# Fitting a minibinder to a salmonid rapsyn domain

A surface that mixes exposed hydrophobic side chains with charged ones poses a double problem: a binder must cover the greasy patches without stranding a charge away from water or a partner. The target here, a rapsyn myristoylation/linker region N-terminal domain-containing protein from Salmonidae, presents such a surface along its helices.

Target sequence: MGQDQTKQQVEKGLKLYQANQTDKALHVWTKVLEKTSDPGGKFRVLGCLITAHSEMGKYKEMLKVKQRERESPCQIH

The starting binder has 68 residues and two helices: SSSSSSLSAEEIAELKAMLKKAKARVKRRLDELEAEGDEDDEEEIEELKAAYAAIEDTQKGLDELENQ

Predicted starting complex, target first:
């Protein structure tokens, strides 16, 4: 998944989340996290997923997101 | 600001705000549970501590990106 598609999917998830379609937003962002080759986009979806799970009080799911990120070969540095 | 990761300065600022808000929420919940002192909350307290650390790790990565 390239930079342009990553940005589009991040924004799609934001619109879904703002529309109270939380499960759909999480699905979109999780797919971006799994597929993106863009390190910046990876940070954006991490922020979105962390924030959303924090707002829902689902800290086990937040930790699973961070574990998935650590298993990814895509590093910022 | 970094150009190698495709994050703009505006995107970095937005991420910082999101992570700060999430960390404050976790801290507030953690403080509430610790003040209660309820034995049944020990598992949630440990999860919150882990979540707080995970957010700080993400903040550190973002700070390193910004300061390259």
């Amino acid at each position: 998944m390239g930079q342009d598609q990553t940005k589009q999917q991040v924004e799609k998830g934001l619109k879904l989340y703002q529309a109270n379609q939380t499960d759909k937003a999480l699905h979109v962002w999780t797919k971006v996290l799994e597929k993106t080759s863009d390190p910046g986009g990876k940070f954006r979806v991490l922020g979105c997923l962390i924030t959303a799970h924090s707002e829902m009080g689902k800290y086990k799911e937040m930790l699973k997101v961070k574990q998935r990120e650590r298993e990814s070969p895509c590093q910022i540095h | 600001s970094s150009s190698s990761s495709s994050l703009s300065a505006e995107e970095i600022a937005e991420l910082k705000a999101m992570l700060k808000k999430a960390k404050a929420r976790v801290k507030r919940r953690l403080d509430e549970l610790e003040a209660e002192g309820d034995e049944d909350d020990e598992e949630e307290i440990e999860e919150l501590k882990a979540a707080y650390a995970a957010i700080e790790d993400t903040q550190k990565g973002l700070d390193e990106l910004e300061n390259q």

All structures and binding effects described here are computed predictions, not laboratory measurements. Each mutant is compared with the parent sequence, meaning the best design so far.

## The two helices across the target face

The mutant carrying L15E and Q68N is expected to be a much weaker binder. Leu15, on the binder's first helix, rests against target Phe43 and Arg44. Glutamate forms a salt bridge with Arg44 and a hydrogen bond to the target's Gly47 backbone, but leaves Phe43. Binder residue 68 makes no lasting contact either way, so the likely cost is putting a charge in a hydrophobic spot.

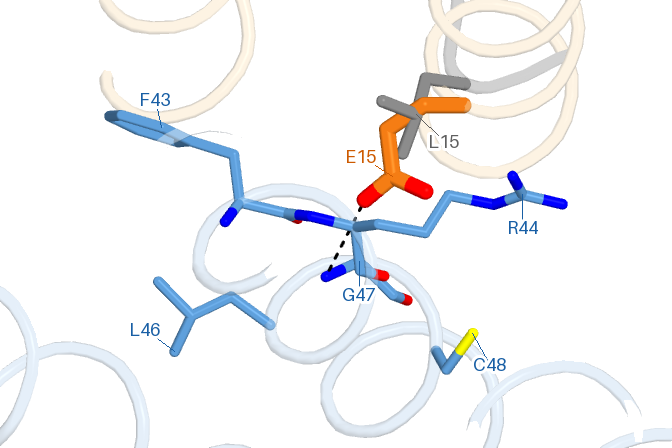
L15E near target Phe43, Arg44 and Gly47, with the old side chain in gray, the new one in orange and target residues in blue. Dashes in these pictures mark polar contacts in a single prediction; some don't hold up in repeat predictions, and the text doesn't count them.

Together, D40E, E47D, D57E and T58N are predicted to diminish binding sharply. On the parent's second helix, Glu47 pairs with target Lys60 and Asp57 with target Lys66, while Asp40 has no steady partner. Binder Thr58 touches target Phe43 and Ile50 and hydrogen-bonds to Lys66. The mutant cannot be placed reliably, so contacts do not explain why such conservative mutations cost so much.

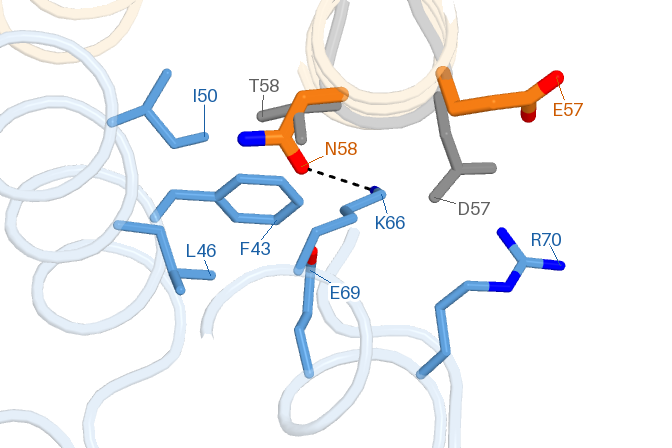
T58N and D57E beside target Phe43, Ile50, Lys66 and Arg70.

Combining K21R, E47L, T58Q and L62A gives a better predicted binder, which becomes the parent sequence. Gln58 keeps threonine's contacts and also lies along target Lys66, plausibly thanks to its longer reach. Ala62 still meets target Phe43, Leu47 stays against target Lys60 without the salt bridge, and Arg21 has no steady contact. Elsewhere, binder Glu11 and Glu14 gain salt bridges to target Lys7 and Arg44, respectively, while some first-helix packing is lost. No single mutation can take the credit.

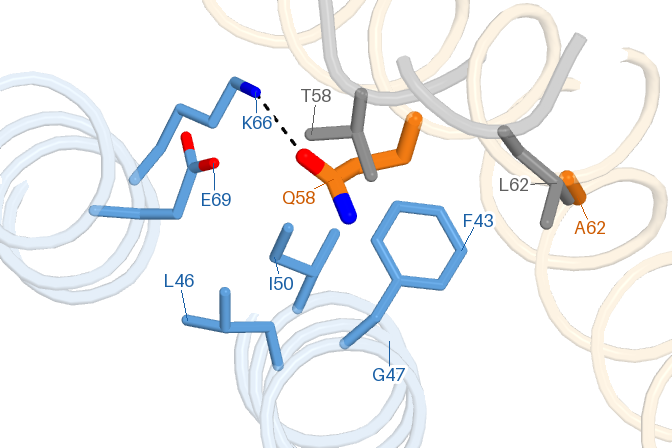
T58Q and L62A with target Phe43, Ile50 and Lys66.

The E42R and L48A mutant outperforms this parent in silico, and both mutations carry forward. Binder residue 42 stays off the interface, and Ala48 touches target Tyr59 as leucine did. Binder Glu44 now reaches that ring too, and Arg21 meets target Glu55. The smaller side chain may let the helix settle around the tyrosine, although the charge reversal at 42 could also contribute.

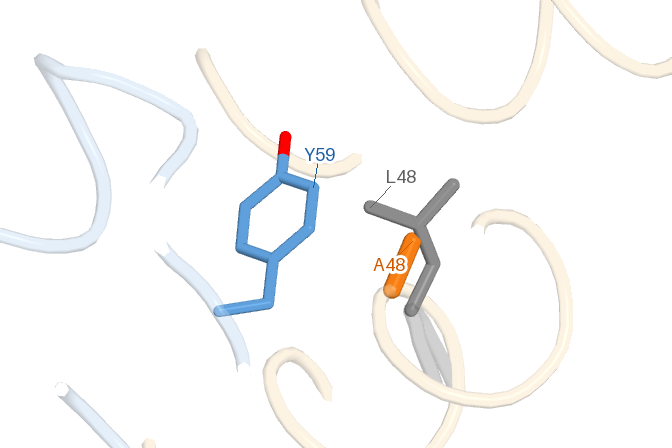
L48A next to target Tyr59.

## The N-terminal loop

With S6V and A50S, predicted binding is essentially unchanged, and the parent sequence stays. Binder Ser6 hydrogen-bonds to target Asp38 and the Gly40 backbone, bonds that valine's side chain cannot make. Ser50 contacts target Leu63 just as alanine does. The loop's hydrogen bonds seem to be worth little, perhaps because water can replace them.

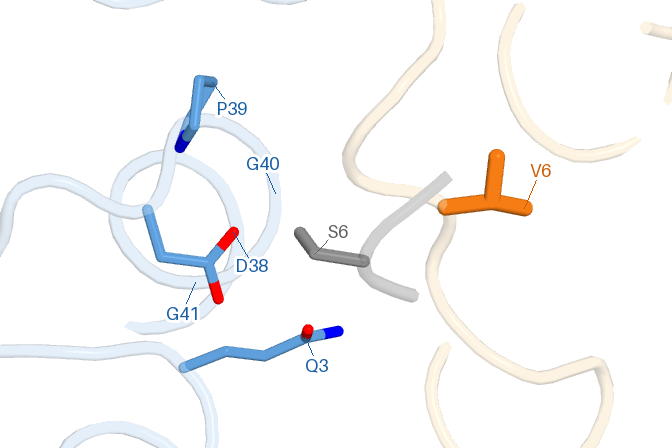
S6V near target Gln3, Asp38 and Gly40.

Pairing S6N with E14K yields a poorer predicted binder. Asn6 only grazes target Gln3 and Asp38. Lys14 finds a salt bridge with the target's Glu11, but puts a positive charge beside target Arg44, formerly the partner of binder Glu14. Since losing Ser6 is tolerated in the previous mutant, the charge reversal is the likelier cause.

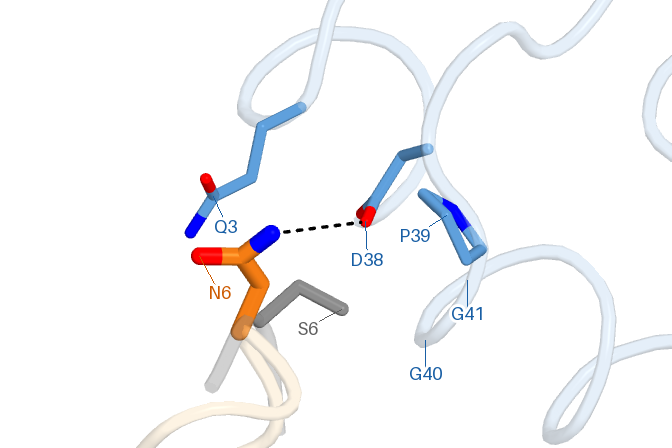
S6N alongside target Gln3, Asp38 and Gly40.

A mutant with L7F, E44G, D57E and G61D is far less likely to bind, by the model. Phe7 keeps leucine's contacts with target Gly40 and Arg44 and adds Phe43, and Glu57 preserves the salt bridge to target Lys66. However, Gly44 loses target Tyr59, and Asp61 presses a carboxylate against target Phe43. That mismatch, a crowded loop or a helix loosened by glycine could each be responsible.

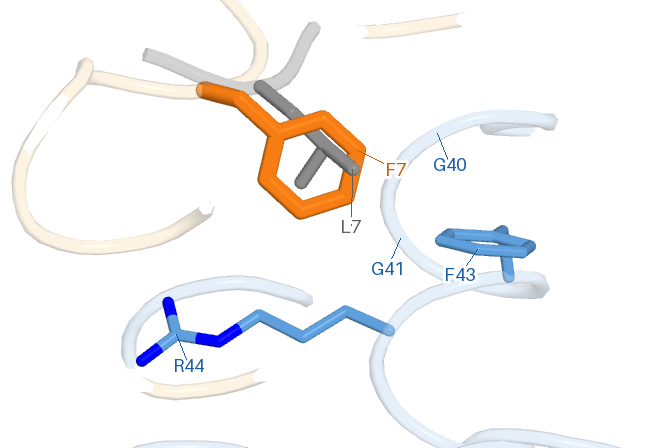
L7F among target Gly40, Phe43 and Arg44.

## The hydrophobic center and its charged rim

R29W, A48Y, Q58V and A62R together underperform badly in silico. In the parent, Arg29 and Ala48 touch target Tyr59, Gln58 hydrogen-bonds to target Lys66, and Ala62 meets target Phe43. No trustworthy arrangement emerges for the mutant. Valine cannot supply that hydrogen bond, and the new aromatic rings may crowd Tyr59, but the cause remains uncertain.

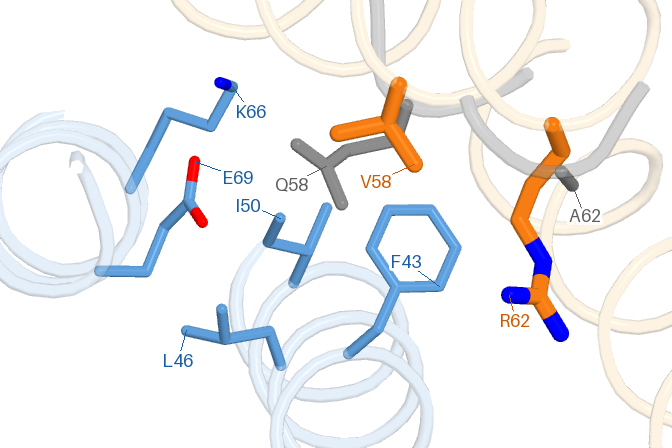
Q58V and A62R, with the mutant overlaid on the parent's pose, near target Phe43, Ile50 and Lys66.

The combination of E11D, L15F, A54M and A62L is a far poorer predicted binder. The parent's Glu11 bridges target Lys7 and Arg44, while its Leu15 lies against target Phe43 and Gly47, its Ala54 against Met62 and its Ala62 against Phe43. The mutant's placement is again unresolved. Shortening the acid while enlarging the hydrophobic residues may spoil a close fit.

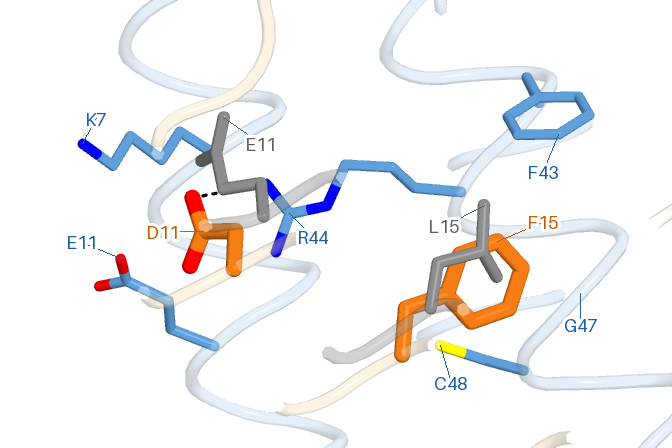
L15F and E11D with target Lys7, Phe43, Arg44 and Gly47.

E11Q with E44D is predicted to diminish binding. Neutral Gln11 still leans on target Arg44 but forfeits the salt bridges to it and to Lys7, and the shorter Asp44 no longer reaches target Tyr59. Relief from the nearby negative charge of the target's own Glu11 apparently does not repay these losses.

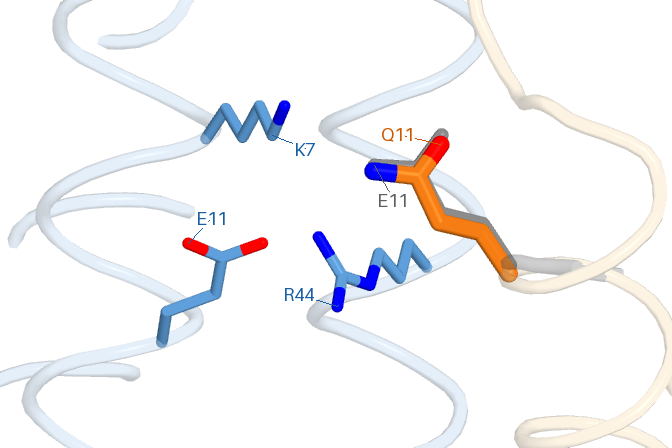
Binder mutation E11Q facing target Lys7, Glu11 and Arg44.

The mutant bearing S3N, R25K, A54V and D57E is expected to be a stronger binder and becomes the parent sequence. Val54 keeps alanine's contact with target Met62 and adds Lys66. Glu57, one methylene longer than aspartate, forms salt bridges with target Arg70 as well as Lys66. Lys25 stays on target Glu55 but loses a hydrogen bond to its backbone, and residue 3 remains free. The gain plausibly comes from positions 54 and 57, though D57E also appears in two much poorer mutants and so guarantees nothing.

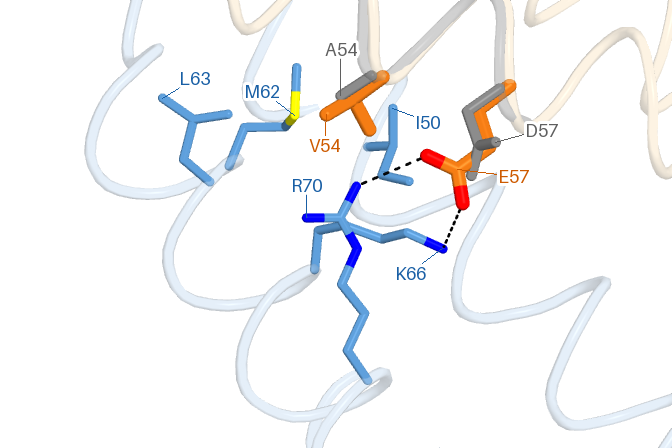
A54V and D57E beside target Met62, Lys66 and Arg70.

## Around target Phe43, Arg44 and Glu55

Introducing L7W and A51S is predicted to diminish binding greatly. Trp7 retains contact with target Gly40 and Arg44 and adds a hydrogen bond to the Gly40 backbone. Ser51, like alanine, touches target Tyr59. These contacts do not explain the drop, although both mutants with an aromatic residue at binder position 7 fare badly, hinting that a ring fits poorly there.

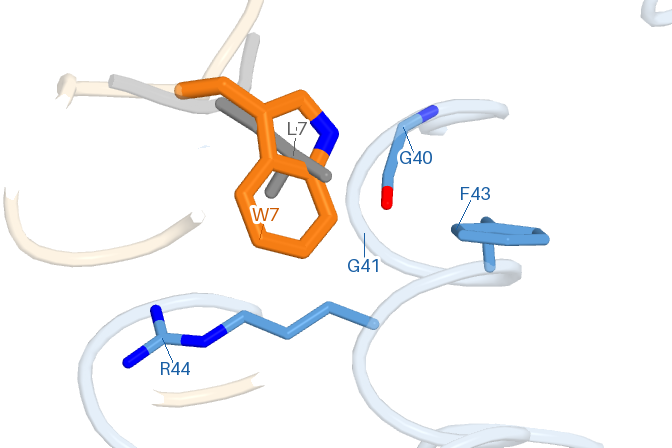
L7W near target Gly40, Phe43 and Arg44.

M18W, K25Y, V54I and A62G make the design much less likely to bind, by the model. The parent's Met18 nestles among target Leu14, Cys48 and Thr51, where a rigid indole may not fit. Tyr25 also removes a positive charge beside target Glu55, Ile54 adds bulk near target Met62, and Gly62 may weaken the binder's helix. Without a dependable structure for the mutant complex, these remain conjectures.

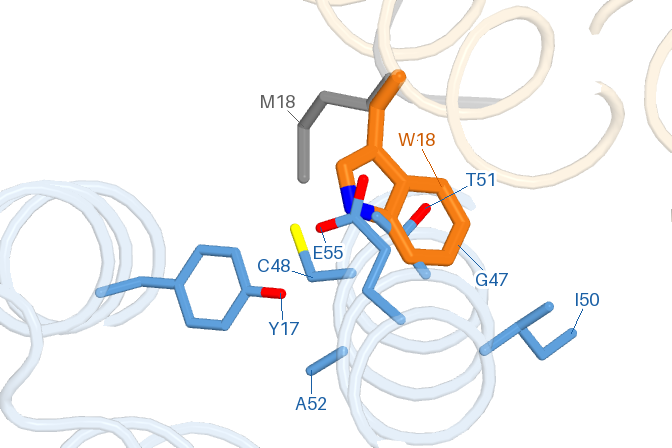
M18W, with the mutant superimposed on the parent's pose, among target Tyr17, Cys48 and Thr51.

The R21N and A62V mutant underperforms by a wide margin in silico. Binder Arg21 forms a salt bridge with target Glu55 in this parent, and asparagine offers only a hydrogen bond. Val62 engages target Phe43 more fully than alanine does, yet the added contact does not rescue the design. The lost charge pair is a reasonable suspect, as is valine's lower helix propensity.

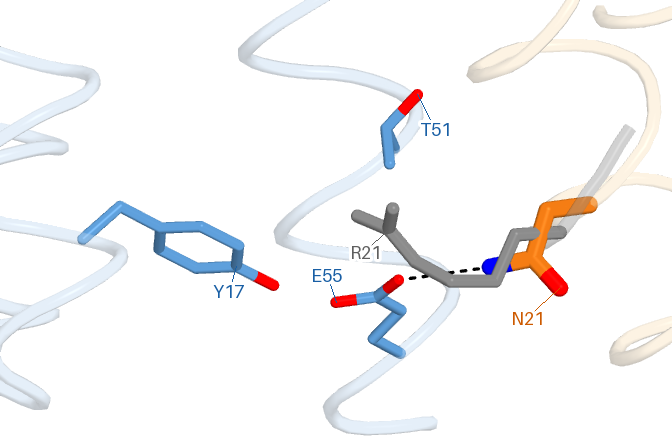
R21N with target Tyr17, Thr51 and Glu55.

With R21K, K25R, Q58Y and G61Q, the design is expected to be a weaker binder. Lys21 touches target Glu55 without arginine's salt bridge, while Arg25 regains the hydrogen bond to that residue's backbone. Tyr58 spreads across target Phe43, Leu46, Gly47, Ile50 and Lys66, exchanging the Lys66 hydrogen bond for one to the Phe43 backbone. Binder Gln61 also settles against that phenylalanine. The broader coverage may not make up for the polar pairings surrendered.

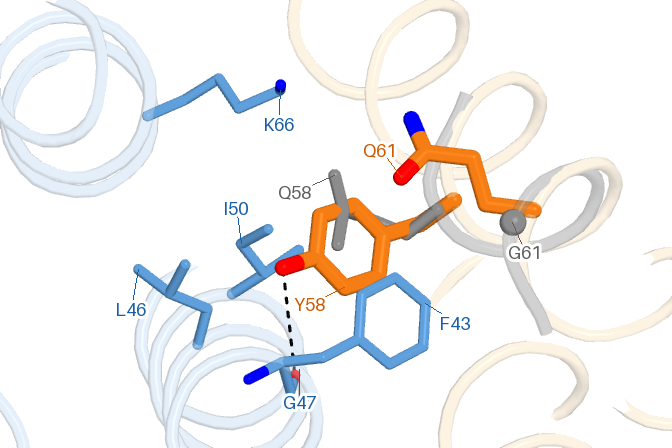
Q58Y and G61Q beside target Phe43, Leu46, Ile50 and Lys66.

E14H plus L15K produces a much poorer predicted binder. His14 loses the salt bridge to target Arg44 and instead meets target Leu14, Lys15 and Gln18. The binder's new Lys15 leaves target Phe43 and hydrogen-bonds to the Gly47 backbone. The whole binder shifts, suggesting that the original acid and leucine help hold the first helix in register.

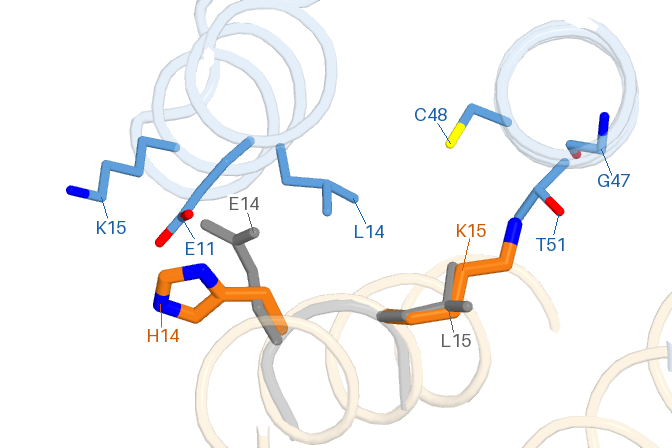
E14H and L15K, with the parent laid onto the new pose, near target Leu14, Lys15 and Gly47.

## The interface as a whole

The best design carries S3N, K21R, R25K, E42R, E47L, L48A, A54V, D57E, T58Q and L62A. It is a far better predicted binder than the starting design, and its interface is modelled with confidence.

Final sequence: SSNSSSLSAEEIAELKAMLKRAKAKVKRRLDELEAEGDEDDREEIELAKAAYAVIEEQQKGADELENQ

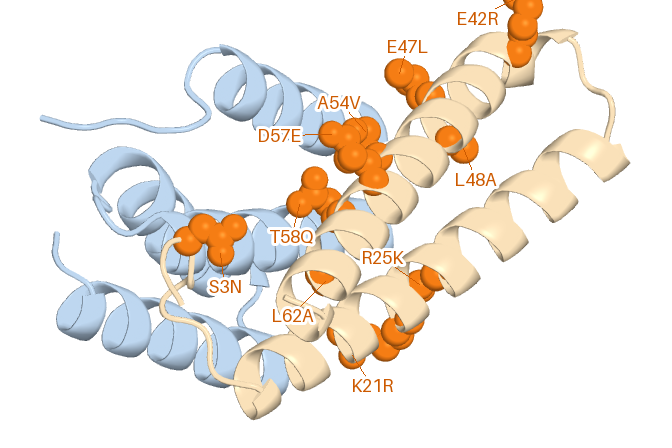
The final complex, with the target in pale blue, the binder in pale orange and side chains that differ from the start as orange spheres.

The predictions favor aliphatic side chains of modest size over the target's hydrophobic patches. Binder Leu7 and Leu15 cover the stretch from target Gly40 to Gly47, Met18 sits by target Cys48, Ala48 and Ala51 meet target Tyr59, and Val54 meets target Met62. Alanine is retained at binder position 62.

Around these, the predictions favor polar side chains of suitable charge and reach: glutamates at 11 and 14 for target Lys7 and Arg44, arginine at 21 for target Glu55, glutamate at 57 for target Lys66 and Arg70, and glutamine at 58 for Lys66. They disfavor a charge at binder position 15, loss of the acids at 11 and 14, and aromatic replacements at 7, 15, 18 or 48. Because every mutant combines several mutations, each of these preferences is an inference.